The starting design is a 116-residue nanobody (VHH) modelled against a bacterial PTS EIIB type-2 domain-containing protein. The structures and binding outcomes described here are all computed predictions, and none comes from an experiment.

Target sequence: MKVSKIMCACGSGLGSSLMVEMNIQDVLKKMGIEGISVSHSTTSDVKPGAADLFVVGRDLADFIKDVPEEQIIVLQNIIDKNELEEKLREKNIEA

Starting nanobody: EVQLVESGGGLVQPGRSLTLSCAASGFTSSDAYLGWYRQAPGKQRELVAAIIRDFTNYADSVKGRFTISRDNAKNSIYLQMNSLRPEDTALYYCAAQPYGGYTFYWGQGTQVTVSS

In silico complex, binder last:
Amino acid sequence: MKVSKIMCACGSGLGSSLMVEMNIQDVLKKMGIEGISVSHSTTSDVKPGAADLFVVGRDLADFIKDVPEEQIIVLQNIIDKNELEEKLREKNIEA
Amino acid sequence: EVQLVESGGGLVQPGRSLTLSCAASGFTSSDAYLGWYRQAPGKQRELVAAIIRDFTNYADSVKGRFTISRDNAKNSIYLQMNSLRPEDTALYYCAAQPYGGYTFYWGQGTQVTVSS
Repeated sequence: MKVSKIMCACGSGLGSSLMVEMNIQDVLKKMGIEGISVSHSTTSDVKPGAADLFVVGRDLADFIKDVPEEQIIVLQNIIDKNELEEKLREKNIEA
Repeated sequence: EVQLVESGGGLVQPGRSLTLSCAASGFTSSDAYLGWYRQAPGKQRELVAAIIRDFTNYADSVKGRFTISRDNAKNSIYLQMNSLRPEDTALYYCAAQPYGGYTFYWGQGTQVTVSS
């Protein structure tokens, strides 16, 4: 899928959003993909059109409406970087 | 090998202060994600404060009372806890994910008990 912007959000503790953002950037670099903007945000900013791909913790999954499931990654364990990498690779991301 | 060693916990009365310390070894803390987490009996572990480079973040319940800081020369992080409340009672963990790493490391924890 064509991706220019990725947004991550967590329901509690903005510090975990910082970690997820760092890990997304590291995984994209490992995948050889450049030119994608990565940002973190709050629950209220997760809306259709705010990004091409959303990476969220499981506590937010039920609050995301009107965003196609293909544009959402739900992390069961936000500190598990292997889970993140696997799910990012499954999207077949193109910058 | 990565090690995180917490200290500074104890029993204090409400309204008092404590400083927690975490000595890190086996990685350079200046580029790492570093955090303090806590777990009260019967509850899930939760983030208290985090720092990466110059960015800090806090749980809403501790904003204005707790301060995370880092001393790169000592490869250590700290949590200054002011105006302690009974609900701050928990086992406090230092945590780290080194830059570019895949492993999230935990310390053994230090107990903080706030009780009159």

Residues are numbered sequentially along each chain, not by an antibody scheme. The nanobody sits over a target helix that exposes Leu18, Met19 and Met22. From CDR1, Tyr33 rests on Met19. From CDR2, Ile52 and Phe55 gather around Leu18, while Asn57 and framework Leu47 meet the target loop leading into the helix. CDR3 covers the other side: Gln97 hydrogen-bonds to target Asn23, Phe104 spans target Met19 and Ile79, and Tyr102 reaches a charged patch formed by target Lys30, Lys81 and Glu85.

Each round compares one mutation with the baseline, the best design up to that point.

## Round 1: Tyr102Trp

In CDR3, Tyr102 lies against target Lys30, Lys81 and Glu85 and hydrogen-bonds to Lys30 and Glu85. Replacing it with tryptophan is expected to reduce affinity sharply, so the starting design remains the baseline.

The variant has no reliable placement on the target, so its contacts are unknown. Tryptophan is larger and lacks the hydroxyl, and either difference could spoil the fit among these charged side chains.

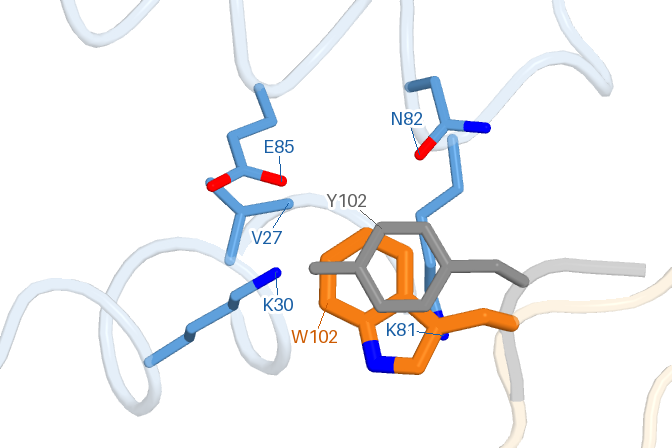
Tyr102Trp, with the old side chain in gray, the new one in orange, and target residues including Lys30, Lys81 and Glu85 in blue. In every panel, a dashed line is a polar contact in that particular model; only those that persist from model to model count as bonds in the text.

## Round 2: Phe55Arg

Phe55 of CDR2, whose only partner is target Leu18, becomes arginine. This variant is predicted to bind better and becomes the baseline.

Arg55 still touches Leu18, and it adds a salt bridge to target Glu21 and a hydrogen bond to target His40. The position lies where hydrophobic surface gives way to polar surface. The gain could come from the new polar contacts, from removing an ill-suited ring, or from both.

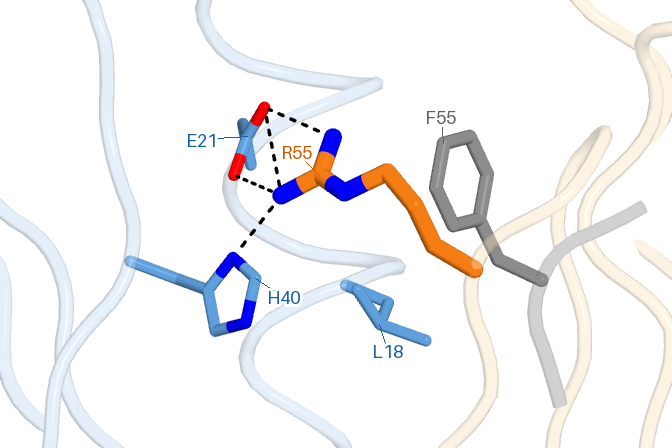
Phe55Arg beside target Leu18, Glu21 and His40.

## Round 3: Arg55Tyr

Tyrosine now replaces the arginine that reaches target Leu18, Glu21 and His40. The calculation strongly disfavors the mutation, and Arg55 stays.

No dependable model of the complex emerges. Both phenylalanine and tyrosine rank below arginine, which suggests that a rigid aromatic ring suits this edge poorly, even with a polar tip.

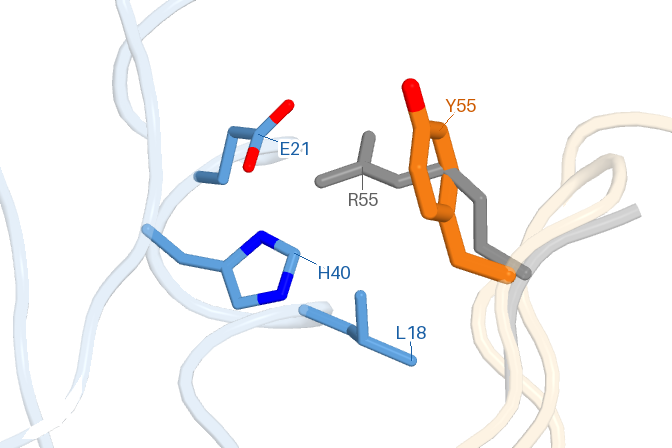
Arg55Tyr laid onto the baseline pose, with target Leu18, Glu21 and His40.

## Round 4: Ala32Ser

Ala32 in CDR1 makes no lasting contact with the target, and serine adds a hydroxyl to it. The mutation is predicted to be neutral, so the baseline keeps alanine.

Ser32 does not engage the target either. A polar group with no partner across the interface presumably has little to contribute.

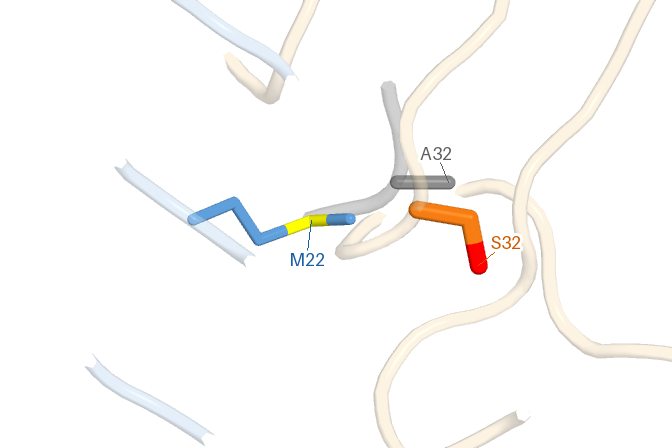
Ala32Ser, shown with target Met22.

## Round 5: Asn57Tyr

In the current baseline, Asn57 of CDR2 rests against target Leu18. With tyrosine in its place, the nanobody is predicted to bind far worse, and the mutation is dropped.

The binding geometry is too uncertain to interpret. One possibility is that the large ring cannot be accommodated so close to the start of the target helix.

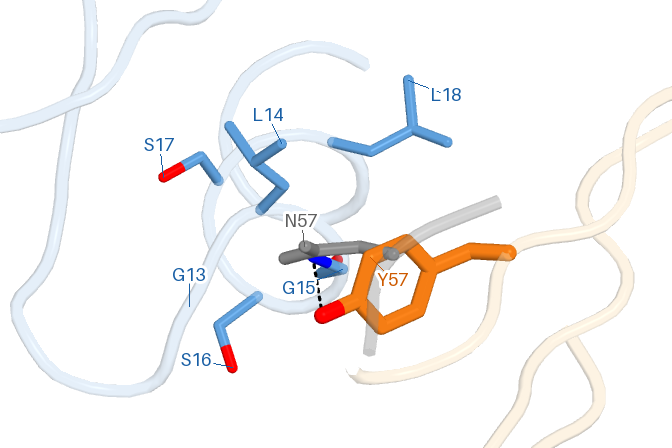
Asn57Tyr beside the target stretch from Gly13 to Leu18.

## Round 6: Tyr102Arg

Binder Tyr102 now touches target Lys30, Lys81, Asn82 and Glu85, with a hydrogen bond to Glu85. Exchanging it for arginine is predicted to be highly deleterious, and tyrosine is retained.

The calculation cannot place this variant with confidence. Arginine could in principle pair with Glu85, but it would also bring positive charge near the target's lysines. Taken with the tryptophan result, this points to a site that prefers tyrosine's particular combination of ring size and hydroxyl.

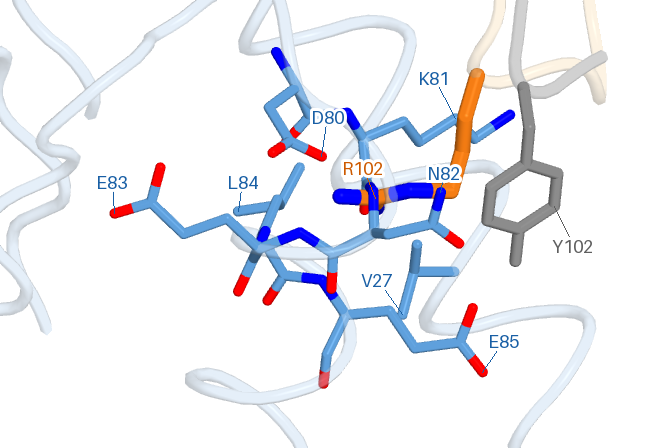
Tyr102Arg superimposed on the baseline pose, with target residues including Lys81, Asn82 and Glu85.

## Round 7: Phe104Asn

Phe104 in CDR3 covers target Met19 and Ile79. When it becomes asparagine, the modelled interaction gets much weaker, so the baseline is unchanged.

There is no trustworthy pose from which to read new contacts. A short polar amide is probably a poor substitute for a ring that shields these nonpolar side chains from water.

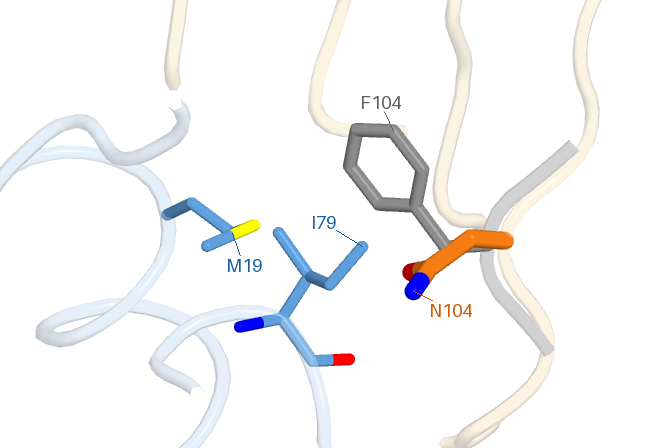
Phe104Asn laid onto the baseline pose, with target Met19 and Ile79.

## Round 8: Ile52Leu

Ile52 of CDR2, which sits against target Leu18 and Met22, is changed to its isomer leucine. The mutation is expected to enhance affinity and joins Arg55 in the baseline.

Leu52 has the same partners, so the contacts alone do not explain the gain. Leucine branches one carbon farther from the backbone, which may let it settle more comfortably against the helix.

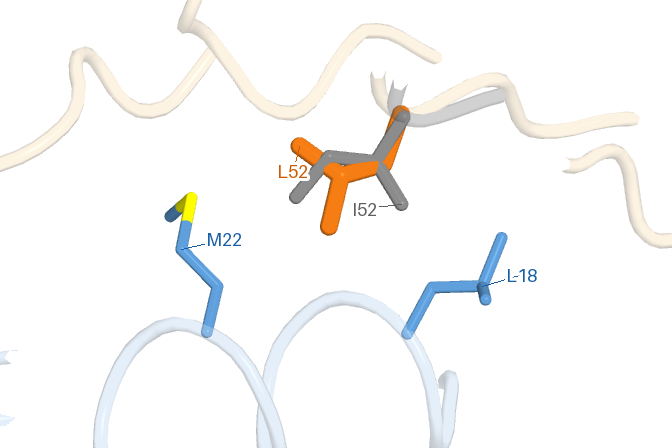
Ile52Leu with target Leu18 and Met22.

## Round 9: Tyr99Leu

Leucine replaces Tyr99, a CDR3 residue in contact with target Met22 and Asp26. Predicted binding is about the same, and Tyr99 is kept.

Leu99 holds on to Met22 but no longer reaches Asp26. Nearby, target Lys30 trades a hydrogen bond with the backbone of binder Gly100 for one with binder Tyr102. These changes may offset each other, and the ring at position 99 appears dispensable.

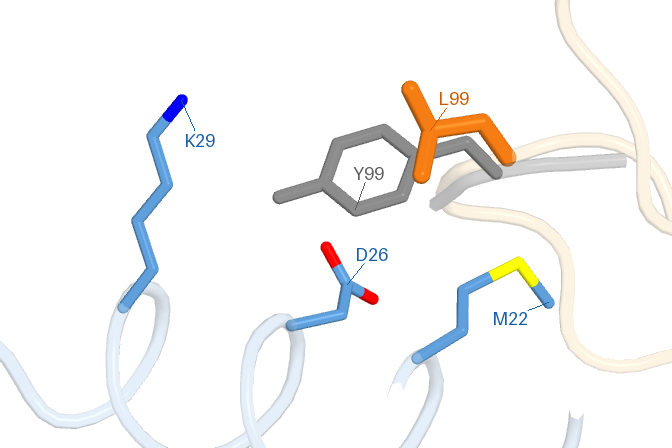
Tyr99Leu near target Met22, Asp26 and Lys29.

## Round 10: Arg55Ile

Binder Arg55, with its contacts to target Leu18, Glu21 and His40, is changed to isoleucine. The variant is predicted to bind worse and is set aside.

Ile55 touches only Leu18. Elsewhere, binder Leu47 gains contact with target Ser16, and target Lys30 again switches from binder Gly100 to Tyr102. The lost polar contacts may matter, but so may the presence of a branched, nonpolar group beside Glu21 and His40.

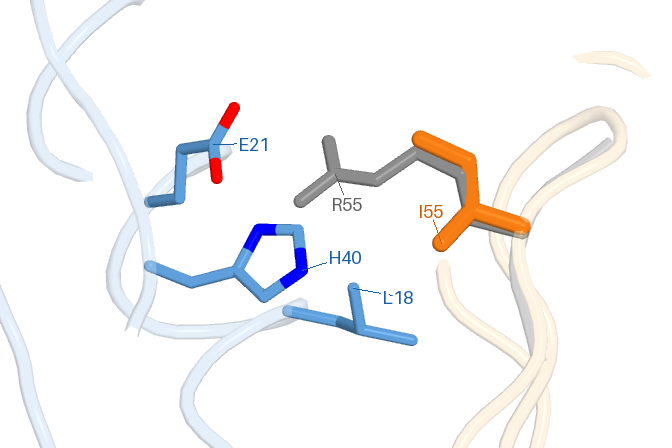
Arg55Ile with target Leu18, Glu21 and His40.

## Round 11: Asn57Glu

Binder Asn57, still touching only target Leu18, becomes the longer, negatively charged glutamate. The calculation favors this mutation, and it is carried forward with Leu52 and Arg55.

Glu57 lies along target Ser16, Ser17 and Leu18, hydrogen-bonding to Ser16 and to the backbone of Ser17 and Leu18. Target Ser16 also gains a hydrogen bond with binder Tyr33 and a contact with binder Leu47. The first turn of a helix has unpaired backbone NH groups and a partial positive charge. The carboxylate probably caps this end of the helix, which would explain its advantage over a shorter, neutral amide.

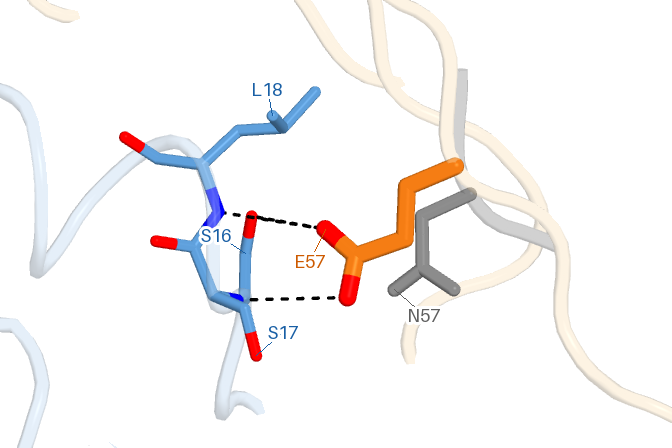
Asn57Glu beside target Ser16, Ser17 and Leu18.

## Round 12: Ser29Val

Ser29 in CDR1 has no consistent partner on the target. Changing it to valine leaves the expected affinity essentially unchanged, and serine stays.

Val29 also remains clear of the target, which is the likely reason that its different polarity matters so little.

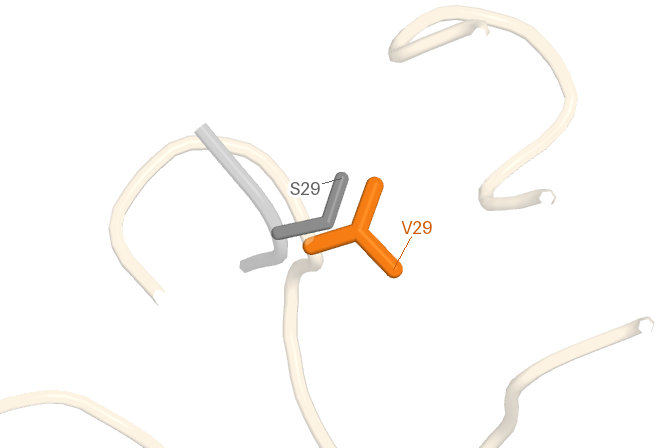
Ser29Val, with no target residue near enough to be drawn.

## Round 13: Glu57Pro

Proline replaces binder Glu57, the hydrogen-bonding partner of target Ser16, Ser17 and Leu18. The modelled interaction gets far weaker, so glutamate remains.

The nanobody shifts on the target, and Pro57 touches target Gly15 and Leu18 without hydrogen bonds. Binder Tyr33 loses its hold on Ser16 and Leu18. New contacts from binder Leu47 to target Gly15 and from binder Trp106 to target Ile79 evidently do not compensate. Proline's side chain cannot accept hydrogen bonds from the helix, and its ring may also distort the binder's backbone.

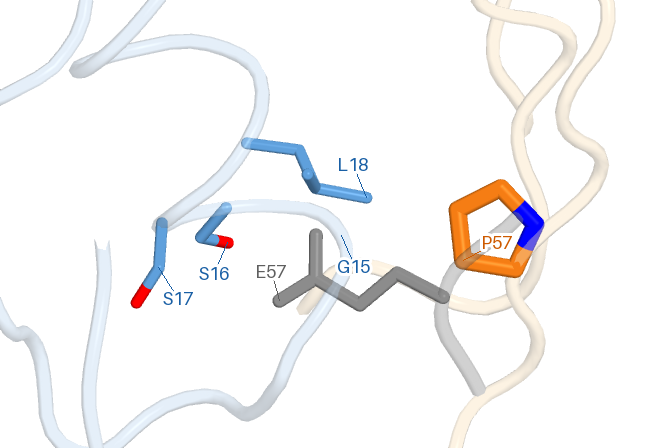
Glu57Pro with target Gly15, Ser16, Ser17 and Leu18.

## Round 14: Tyr33His

Tyr33 of CDR1 now spreads across target Ser16, Leu18, Met19 and Met22 and hydrogen-bonds to Ser16. Histidine here is predicted to be strongly deleterious and is not adopted.

His33 retains only Met22, and binder Leu47 and Glu57 both lose contact with Ser16. Some contacts appear: binder Leu52 meets target Met19, binder Tyr102 meets target Lys30, and binder Arg53 forms a salt bridge with target Asp26. Even so, the smaller, more polar ring seems unable to cover the hydrophobic center or support the network around Ser16.

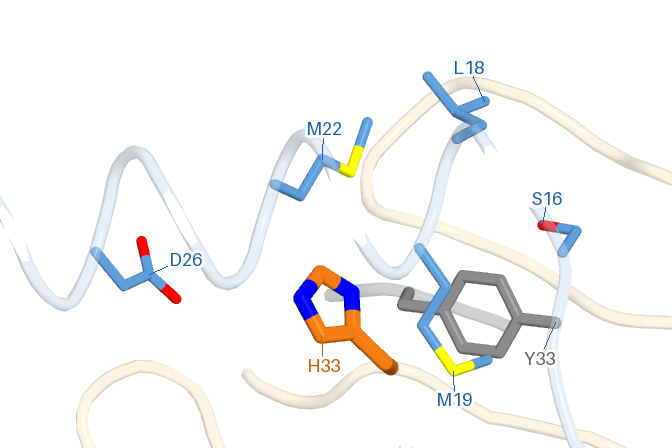
Tyr33His among target Ser16, Leu18, Met19, Met22 and Asp26.

## Round 15: Gln97Trp

Gln97 in CDR3 touches target Met22 and hydrogen-bonds to target Asn23. A mutation to tryptophan is expected to reduce affinity, and the baseline keeps glutamine.

Trp97 reaches widely, to target Met19, Met22, Asn23, Ile79 and Lys81, but the hydrogen bond is gone. The indole may crowd the site or leave Asn23 covered without a polar partner. Touching more of the target does not guarantee a better fit.

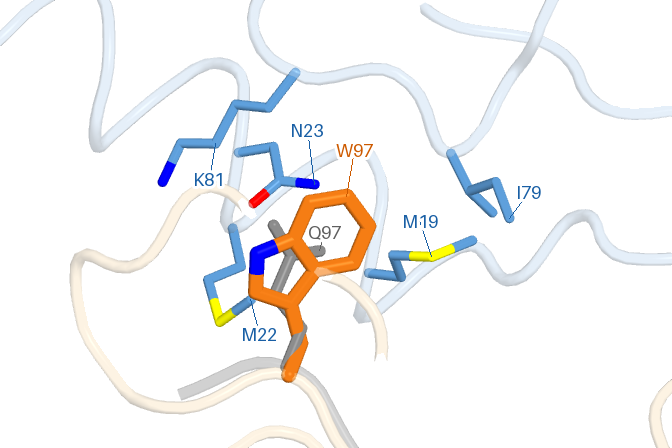
Gln97Trp with target Met19, Met22, Asn23, Ile79 and Lys81.

## Round 16: Arg55Ala

Binder Arg55, which still contacts target Leu18, Glu21 and His40, is trimmed to alanine. The mutation is predicted to be neutral, and arginine stays in the baseline.

Ala55 keeps the Leu18 contact and gives up the salt bridge and hydrogen bond at no evident cost. At least in this background, those bonds seem to add little net benefit, perhaps because they compete with water and immobilize a flexible side chain. A reading that fits every variant at position 55 is that this edge tolerates a small or a flexible polar residue but penalizes aromatic or branched nonpolar bulk.

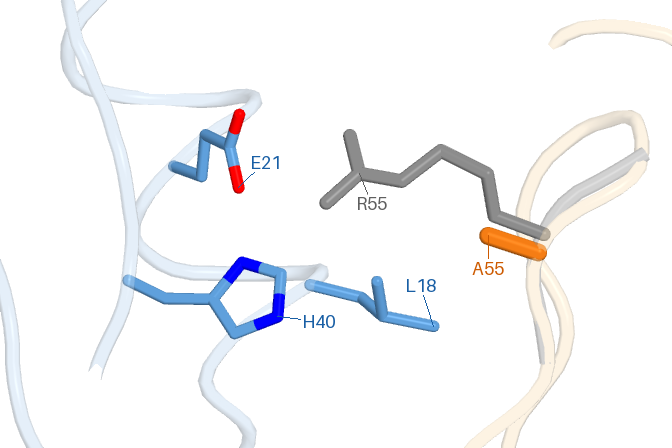
Arg55Ala beside target Leu18, Glu21 and His40.

## The resulting design

The best design of the series carries Ile52Leu, Phe55Arg and Asn57Glu, all in CDR2, and is predicted to bind far better than the starting nanobody.

Final sequence: EVQLVESGGGLVQPGRSLTLSCAASGFTSSDAYLGWYRQAPGKQRELVAAILRDRTEYADSVKGRFTISRDNAKNSIYLQMNSLRPEDTALYYCAAQPYGGYTFYWGQGTQVTVSS

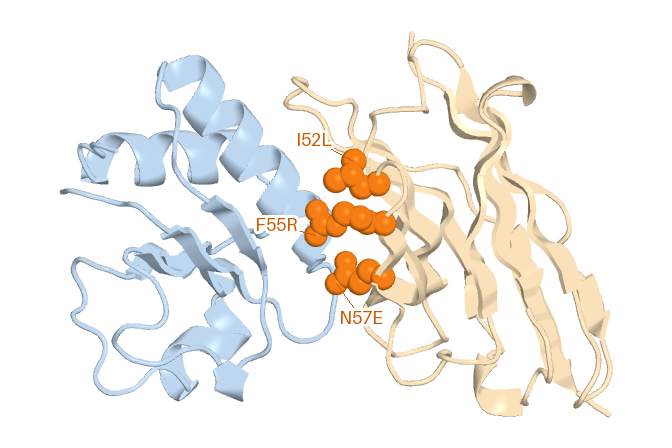
The whole final complex, with the target in pale blue, the binder in pale orange and the side chains that differ from the start as orange spheres.

## What this target wants from a binder

The predictions favor well-fitted nonpolar cover over target Leu18, Met19, Met22 and Ile79. On the binder, this means tyrosine at 33, phenylalanine at 104, and leucine in preference to isoleucine at 52. The smaller, more polar replacements tried at 33 and 104 carry large predicted penalties.

Around that center, the calculation favors specific polar partners: binder Glu57 at the start of the target helix, Gln97 facing target Asn23, and Tyr102 beside target Lys81 and Glu85. It argues against tyrosine or proline at 57, tryptophan at 97 or 102, and arginine at 102.

Binder positions 29 and 32 lie outside the interface and are indifferent to the mutations tried, while position 99 accepts either tyrosine or leucine against target Met22. At position 55, the predictions favor arginine or alanine about equally, and aromatic rings and isoleucine are the side chains to avoid.